# A nanobody against an anti-sigma factor antagonist

The target was an anti-sigma factor antagonist from Bacillota. Its binding site was a largely hydrophobic helical surface, bordered by a loop and several polar side chains.

Target sequence: MKHQFKDGTLYFYFYGELDNLTVCNLKQICIDLIDQYQPKTVKLDFEEVSFVDSTGIGFVLARYKQLQKYHGELIICNLSKVNHRIFEMSGIFQLMKEERNGVKL

Starting nanobody (VHH) sequence: EVQLVESGGGLVQAGGSLRLSCAASGSIFSDSVMGWYRQAPGKQRVVVASIISGGITIYSNSVKGRFTISRDNAKNTVYLQMNSLKPEDTAVYYCWLLNSNGRSYWGQGTQVTVSS

Predicted structure:
């Protein structure tokens, strides 16, 4: 996982799988960075993510809830077709927006 | 393997209430997402509500404020309390589960019919 903060936006770039093992390792780091920067916008980039399960969905929703404390916005970026289906099935887009290559979907 | 069994559907007059239940059995992990979809005649299956094991809920805008999703993690059961029912809520309601192994499962569905 890589991150960048620029112009009020905190970017997270995830790689590989977003499952129980990987969420366990990166959860606290993401929590701390959001609390530190109190960003207006967080963008979660999934371009290099091959697999997401229910633990990954739970992680995203928990970050959404964390951001509501700061009136911040969460945006999901660059989902594969397969991972997009999982996000869509969960209903998560009732709460947050998605983008591809910086273009609102 | 996971099996989902819905119950509680039926015929109700507009303004009435129903409570749907879905019992999940098999290899269910505590991090699962559970929820309800519905499919009206001639339309696509769409999300109604979802809940994660930690209690965060998601509702479609059409049901927000009228429907309440809840879960009993000890029984692996999800509930949908449907109040102020409208004829447009008429659909087959499907229970859905996403497990932490990446597999998803569907119930067979239960019919809800709301008469005017």
């Amino acid at each position: 996982m890589k991150h960048q903060f620029k112009d009020g936006t905190l970017y997270f770039y995830f790689y590989g799988e977003l499952d129980n093992l990987t969420v366990c390792n990166l959860k606290q780091i993401c929590i701390d960075l959001i609390d530190q920067y109190q960003p207006k916008t967080v963008k979660l980039d999934f371009e290099e993510v091959s697999f997401v399960d229910s633990t990954g969905i739970g992680f995203v929703l928990a970050r959404y809830k964390q951001l509501q404390k700061y009136h911040g916005e969460l945006i999901i970026c660059n989902l594969s077709k397969v991972n997009h289906r999982i996000f869509e099935m969960s209903g998560i887009f009732q709460l947050m927006k998605e983008e591809r290559n910086g273009v609102k979907l | 393997e996971v099996q989902l069994v819905e119950s509680g559907g039926g015929l109700v007059q507009a303004g009435g209430s129903l409570r749907l239940s879905c019992a999940a059995s098999g290899s269910i992990f505590s991090d699962s997402v559970m929820g309800w979809y519905r499919q009206a005649p001639g339309k696509q299956r769409v999300v109604v509500a979802s809940i994660i094991s930690g209690g965060i809920t998601i509702y479609s805008n059409s049901v927000k404020g009228r429907f309440t999703i809840s879960r009993d993690n000890a029984k692996n059961t999800v509930y949908l309390q449907m109040n102020s029912l409208k004829p447009e809520d008429t659909a087959v309601y499907y229970c859905w589960l996403l497990n932490s192994n990446g597999r998803s499962y569907w119930g067979q569905g239960t019919q809800v019919t709301v008469s005017s």

Numbering is sequential along each chain and follows no antibody scheme. All structures and effects described here came from computational prediction, and none was measured.

In the starting model, the nanobody's CDR1 and CDR3 converged on target Ser54, while CDR2 isoleucines lay against the helix carrying target Gly58, Leu61 and Lys65. Binder Tyr37, Ser50 and Trp96 gathered around target Met89 and Ser90. Each trial made replacements in the parent sequence, meaning the best design up to that point.

## CDR3 and the surface around target Ile86 and Met89

Trial 1 combined Ser50→Val, Trp96→Tyr and Leu98→Tyr, and predicted binding was far weaker. Valine lacked the hydroxyl through which binder Ser50 had hydrogen-bonded to the backbone of target Ser90, and both CDR3 replacements altered packing residues. The model could not place the variant reliably, and no single replacement could be blamed.

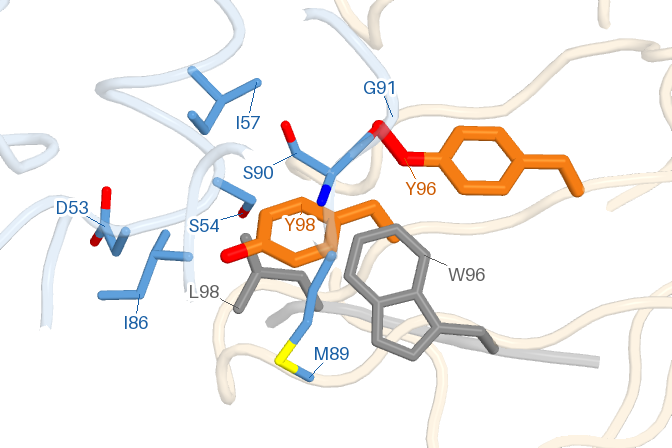
Binder Leu98→Tyr and Trp96→Tyr near target Ser54, Ile86, Met89 and Ser90, with old side chains gray, new ones orange and target residues blue. Here and below, any dashes link polar atoms that lie close in one sampled model; the description keeps to bonds found in a majority of the models.

Trial 2, with Tyr59→Thr, Trp96→Tyr and Leu98→Phe, was disfavored by the calculation. The nanobody shifted, bringing its Phe98 against target Arg85, Ile86 and Met89. The backbones of binder Asn99 and Ser100 lost their hydrogen bonds to target Ser54, and binder Asp31 approached the similarly charged target Asp53. These costs probably outweighed the new packing.

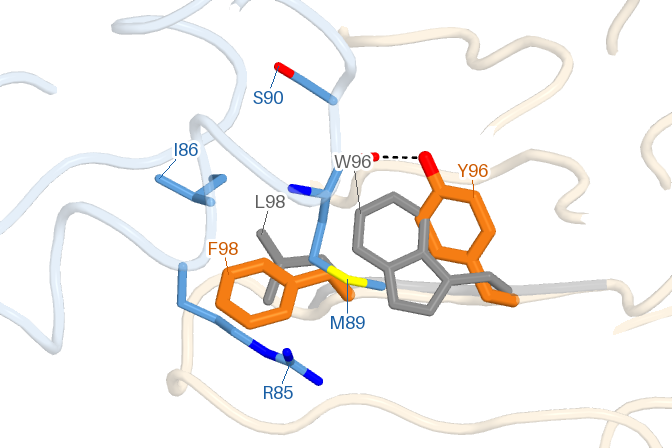
Binder Leu98→Phe and Trp96→Tyr beside target Arg85, Ile86, Met89 and Ser90, with the old binder laid onto the new pose.

Leu98→Asn alone, in trial 3, sharply decreased predicted affinity. The leucine had rested on target Ser54 and Ile86. No dependable pose emerged, but a short, polar amide was presumably a poor cover for the hydrocarbon surface of that isoleucine.

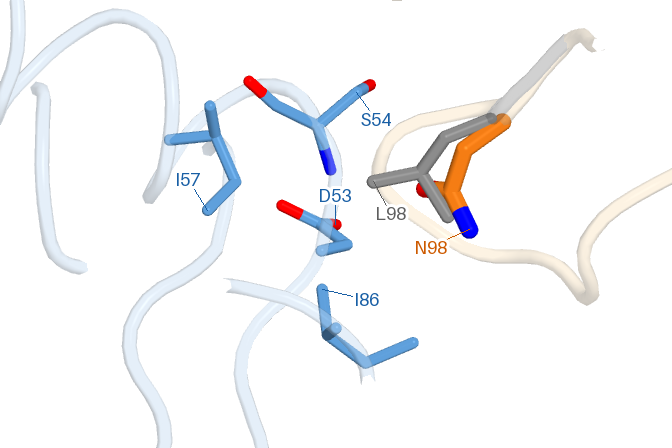
Binder Leu98→Asn, laid onto the earlier pose, near target Ser54, Ile57 and Ile86.

Trial 4 isolated Trp96→Tyr, which was expected to hurt. The tryptophan had spanned target Met89 and Ser90, whereas tyrosine packed only against Met89 and hydrogen-bonded to its backbone. Despite new contacts, including a bond from binder Ser104 to target Arg85, binder Leu98 and Asn99 lost their hold on target Ser54. The broader indole may have helped seat the whole loop.

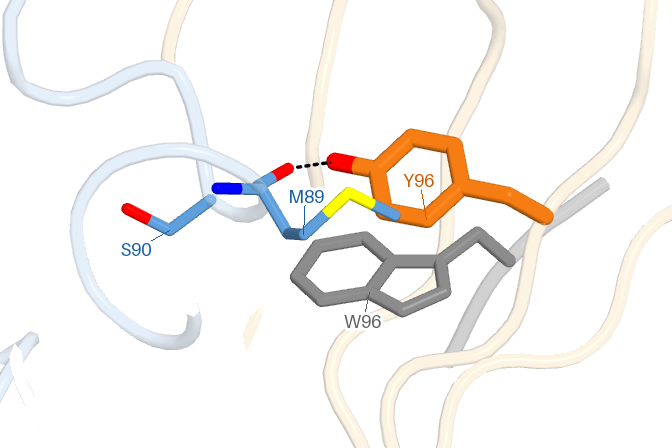
Binder Trp96→Tyr against target Met89 and Ser90.

## The loops at the rim of the site

In trial 5, Phe29→Ser, Asn99→Gln and Asn101→Asp together weakened predicted binding. Binder Phe29 had made no consistent contact, Asn99 had bonded to target Ser54, and Asn101 had grazed target Phe51 and Asp53. Repulsion between the new aspartate and Asp53 was plausible, although the pose was too uncertain to show it.

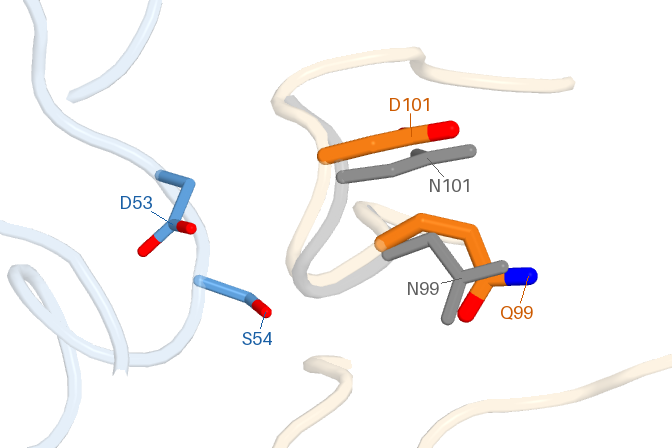
Binder Asn99→Gln and Asn101→Asp near target Asp53 and Ser54.

Trial 6 made the CDR2 replacement Thr57→Ile, and predicted affinity decreased. The threonine had only brushed target Leu95, and isoleucine found no lasting partner. Binder Ile52 gained packing with target Leu61 while binder Val33 lost it with target Ile57, an exchange that did not clearly explain the result.

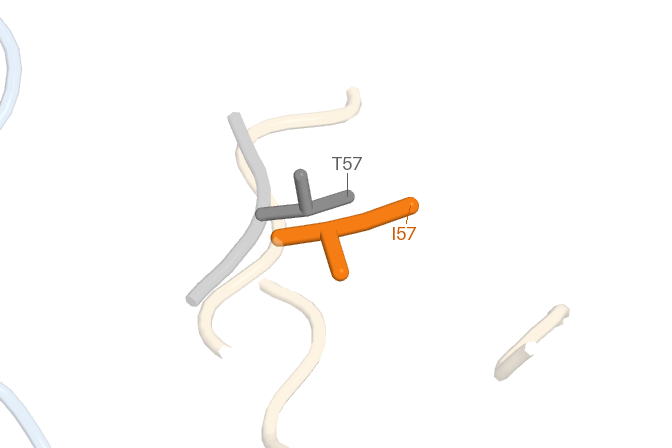
Binder Thr57→Ile, with no target residue close enough to be drawn.

Ser32→Gly, Thr57→Arg and Leu98→Ile, in trial 7, were strongly disfavored by the calculation. The first two positions had been marginal contacts, while the third change moved a branch point in the side chain that covered target Ser54 and Ile86. The variant had no convincing pose, and the three effects could not be separated.

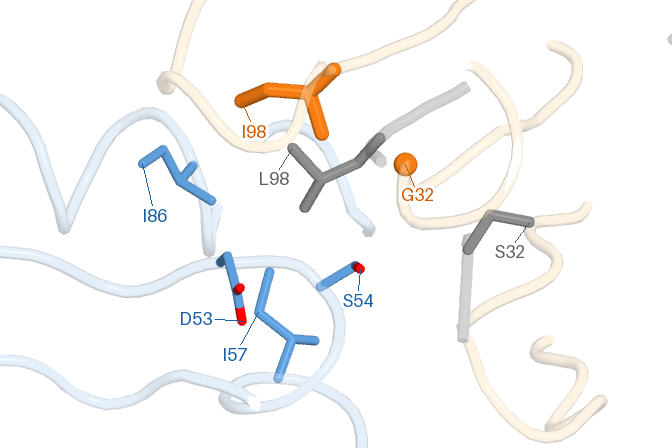
Binder Leu98→Ile and Ser32→Gly near target Asp53, Ser54, Ile57 and Ile86.

## Around target Ser90, Asp53 and Gln94

Trial 8 introduced Ser50→Thr in CDR2, and predicted binding was stronger. Threonine kept the hydrogen bond to the backbone of target Ser90 and also packed against that residue. Its extra methyl group apparently filled available space without displacing the hydroxyl. Thr50 entered the parent sequence.

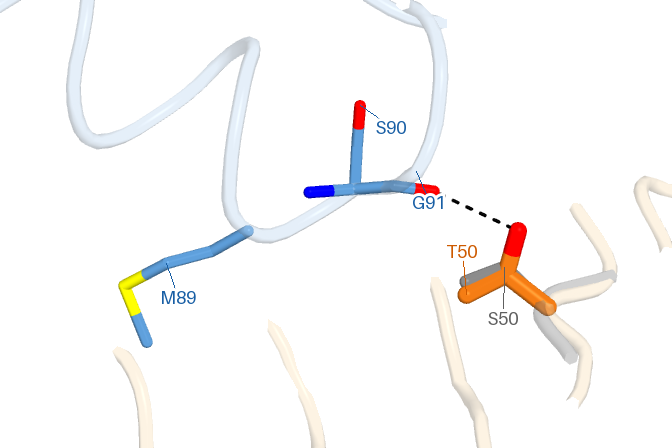
Binder Ser50→Thr beside target Met89, Ser90 and Gly91.

With Asn101→Gly in trial 9, predicted affinity increased. Where the CDR3 asparagine had merely skimmed target Phe51 and Asp53, glycine hydrogen-bonded to Asp53 through its backbone. Losing the side chain probably let the main chain approach or turn toward the aspartate. This replacement was also carried forward.

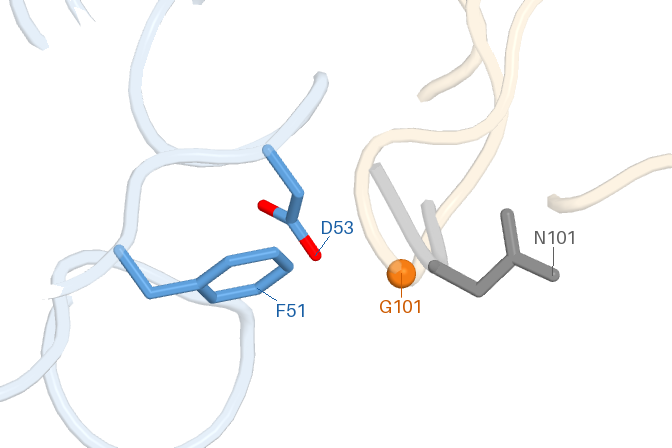
Binder Asn101→Gly beside target Phe51 and Asp53.

Trial 10, Tyr59→Pro, left predicted binding about the same. The CDR2 tyrosine had scarcely reached target Gln94, so there was seemingly little to lose. Proline made no regular contact, and binder Tyr37 lost its packing against target Met89 at no evident cost. The parent sequence kept Tyr59.

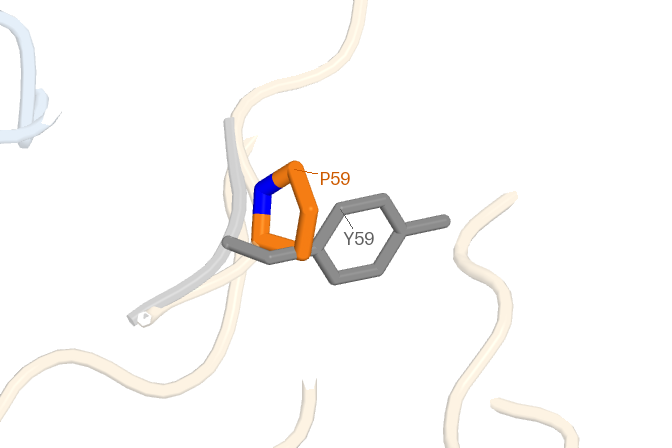
Binder Tyr59→Pro, with no target residue near enough to be shown.

## CDR1 and CDR3 at target Phe51 to Thr55

Asn99→Ser, in trial 11, made no appreciable difference to predicted affinity and was not adopted. Serine kept the backbone bond to target Ser54 and added one between the two main chains. Binder Asp31, however, lost its hydrogen bond and packing with target Thr55, which may have offset the gain.

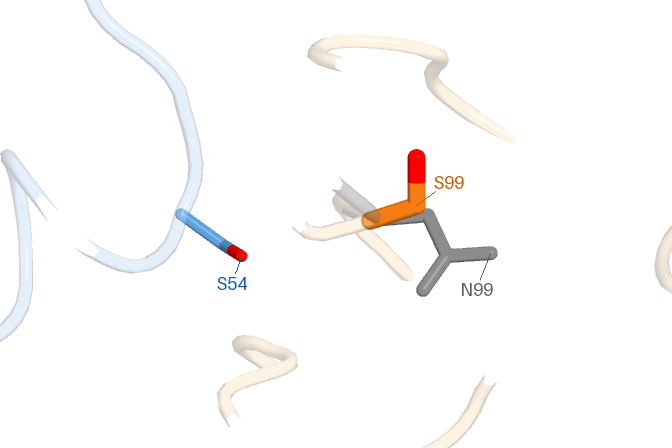
Binder Asn99→Ser beside target Ser54.

Trial 12 tested Gly101→Lys, and predicted binding was weaker. Although a positive charge might seem suited to target Asp53, the lysine made only glancing contact with it and with Phe51, and the backbone bond to Asp53 disappeared. Like the original asparagine, lysine suggested that a side chain here obstructed a useful main-chain interaction.

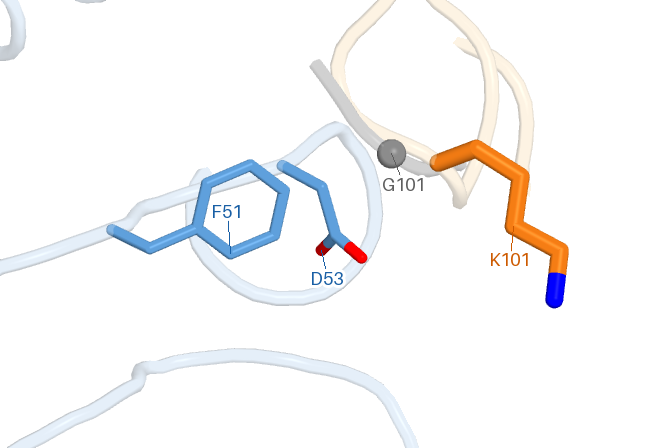
Binder Gly101→Lys near target Phe51 and Asp53.

In trial 13, the CDR1 replacement Ser32→Gly was expected to hurt badly. Neither residue did more than brush target Ser54, but binder Asp31 lost its contacts with target Thr55, and binder Gly101 lost its bond to target Asp53. The serine may have supported the arrangement of the loops in a way that flexible glycine could not.

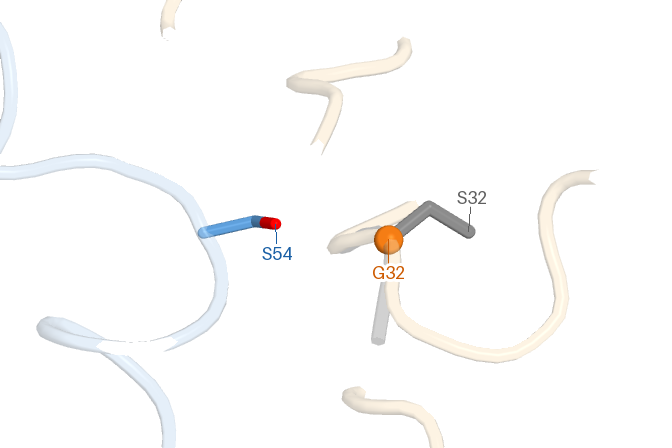
Binder Ser32→Gly near target Ser54.

Gly102→Glu, in trial 14, greatly decreased predicted affinity. This CDR3 glycine had lain just within reach of target Phe51, Val52, Asp53 and Ile86. Glutamate would have brought bulk and negative charge among hydrophobic groups and another carboxylate, a likely mismatch, though the model gave no trustworthy pose to inspect.

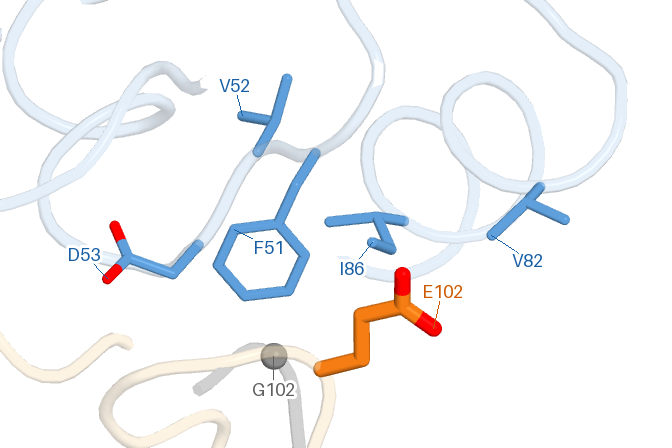
Binder Gly102→Glu near target Phe51, Val52, Asp53, Val82 and Ile86.

## The packing surfaces of CDR2 and CDR3

Trial 15 combined Ile56→Asp, Tyr59→Thr and Asn99→Tyr, and the calculation strongly disfavored it. Binder Asp56 still met target Leu61 and Lys65 but no longer Ala62, and it formed no salt bridge with the lysine. Binder Tyr99 lacked the backbone bond to target Ser54, and binder Asp31 came away from target Thr55. Either the charge on a hydrophobic patch or the lost bonds could have been responsible.

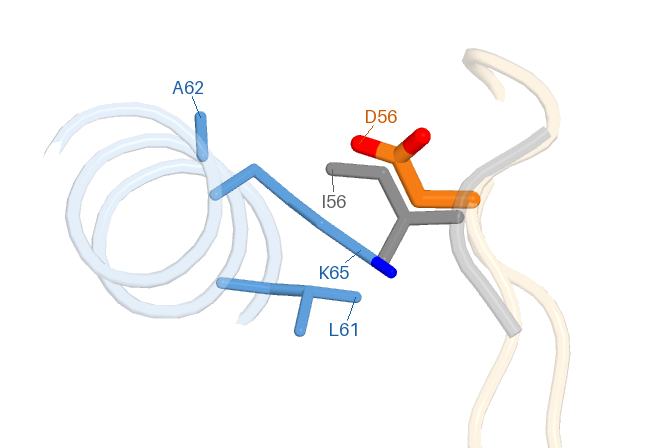
Binder Ile56→Asp against target Leu61, Ala62 and Lys65.

Trial 16 combined Leu98→Tyr, Asn99→Ser and Ser100→Arg, and predicted binding was far stronger. Binder Tyr98 preserved the packing against target Ser54 and Ile86, extended it to Asp53, and hydrogen-bonded to the backbone of Val52. A ring tipped with a hydroxyl seemed well matched to this partly polar surface. Binder Ser99 added a main-chain bond with target Ser54, and Arg100 reached target Asn20, although binder Asp31 lost its bond to target Thr55. All three replacements joined the parent sequence.

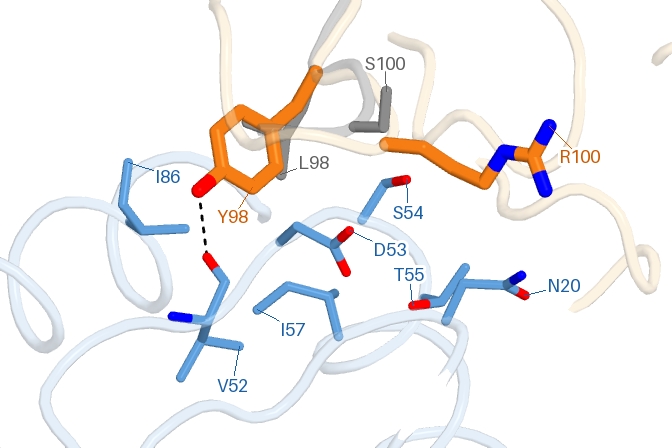
Binder Leu98→Tyr and Ser100→Arg among target Asn20, Val52, Asp53, Ser54 and Ile86.

In trial 17, Ile58→Leu in CDR2 caused a large decrease in predicted affinity. Leucine still lay against target Leu61, Gly91 and Leu95 but no longer against Gln94. That loss seemed small for the effect, so the particular shape of the β-branched isoleucine may have mattered as well.

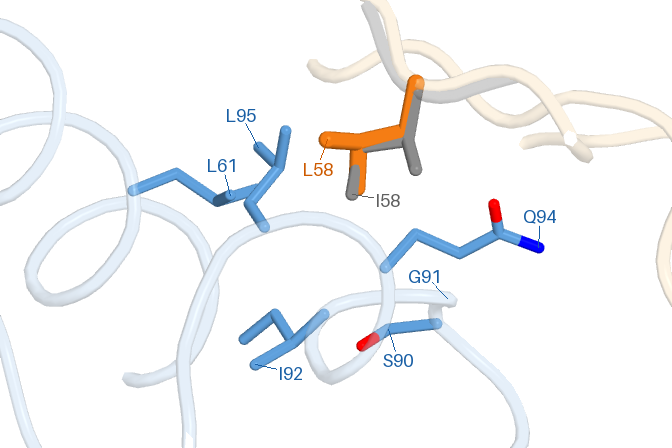
Binder Ile58→Leu among target Leu61, Gly91, Gln94 and Leu95.

Tyr59→Arg, Tyr98→Glu and Ser104→Arg, in trial 18, were expected to hurt severely, and the variant could not be positioned with any certainty. Binder Tyr59 and Ser104 had been peripheral. Exchanging the ring at position 98 for a carboxylate near target Asp53 was therefore the likeliest cause, though it was not tested alone.

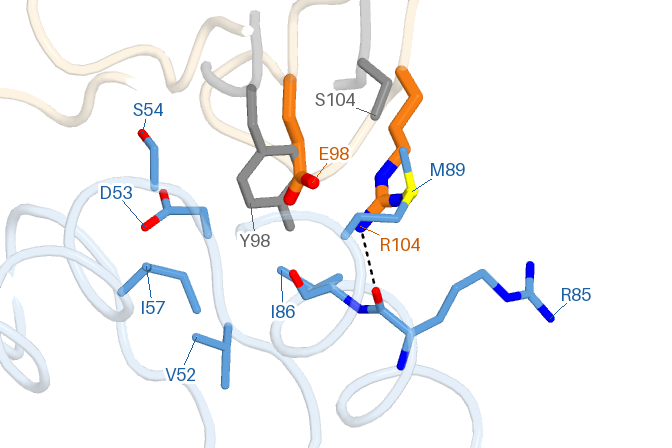
Binder Tyr98→Glu and Ser104→Arg near target Asp53, Arg85, Ile86 and Met89.

Trial 19 made the single reversion Tyr98→Leu, and predicted binding was much weaker. Leucine still covered target Ser54 and Ile86 but lost the Val52 hydrogen bond and the Asp53 packing. Recovery of the bond between binder Asp31 and target Thr55 did not compensate. This identified Tyr98 as a major contributor alongside Ser99 and Arg100, and suggested that trial 1 had suffered from the tyrosine's different sequence context.

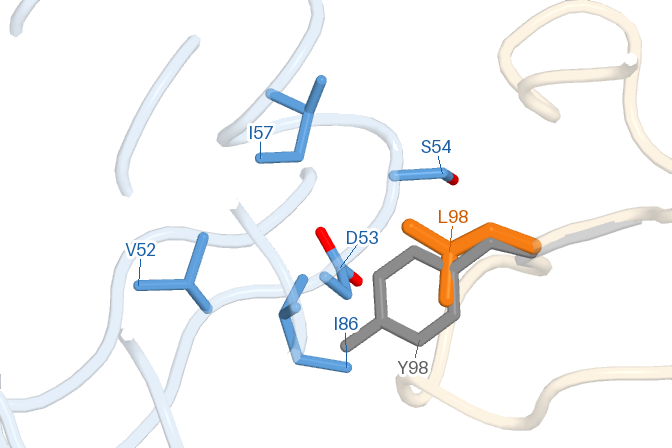
Binder Tyr98→Leu beside target Val52, Asp53, Ser54 and Ile86.

## The interface as a whole

The best design was that of trial 16, carrying Ser50→Thr, Leu98→Tyr, Asn99→Ser, Ser100→Arg and Asn101→Gly. Its predicted binding was far stronger than that of the starting nanobody, and its interface was modelled with confidence.

Final sequence: EVQLVESGGGLVQAGGSLRLSCAASGSIFSDSVMGWYRQAPGKQRVVVATIISGGITIYSNSVKGRFTISRDNAKNTVYLQMNSLKPEDTAVYYCWLYSRGGRSYWGQGTQVTVSS

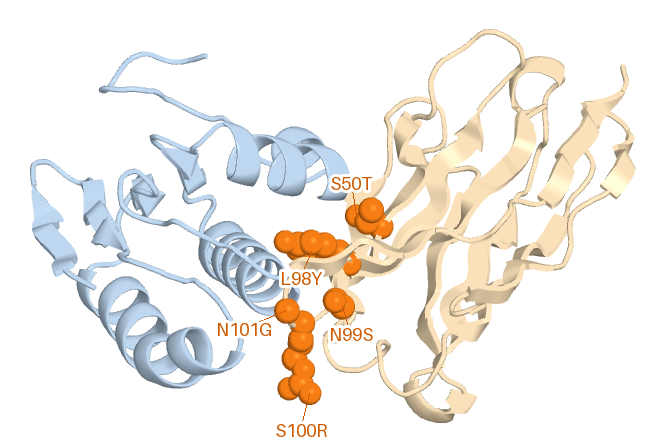
The final complex, with the target pale blue, the binder pale orange and the side chains that differ from the start shown as orange spheres.

Around target Val52 to Ser54, the predictions favored close packing combined with hydrogen bonds involving the main chain. Tyrosine at binder position 98 linked this stretch to target Ile86, while the backbones of binder residues 31, 99 and 100 engaged Ser54. Glycine was preferred at binder position 101, facing target Asp53. Serine and asparagine served about equally at 99, and the contribution of Arg100 was never isolated.

Across the helices, the predictions favored hydrophobic side chains of particular shapes. Binder Trp96 and Thr50, alongside the unvaried Tyr37, covered target Met89 and Ser90, with the two hydroxyls bonding to the target backbone. Binder isoleucines 52, 56 and 58 surrounded target Leu61, and even leucine was a poor substitute at 58.

The calculation disfavored a short polar residue at binder position 98, a smaller ring at 96 and lysine at 101. Every variant that added an acidic residue near target Asp53 or Leu61 also fared worse, although only Glu102 was tested alone. Light contact did not make a position free to vary: binder position 59 tolerated proline, but the predictions favored keeping Ser32, Thr57 and Gly102.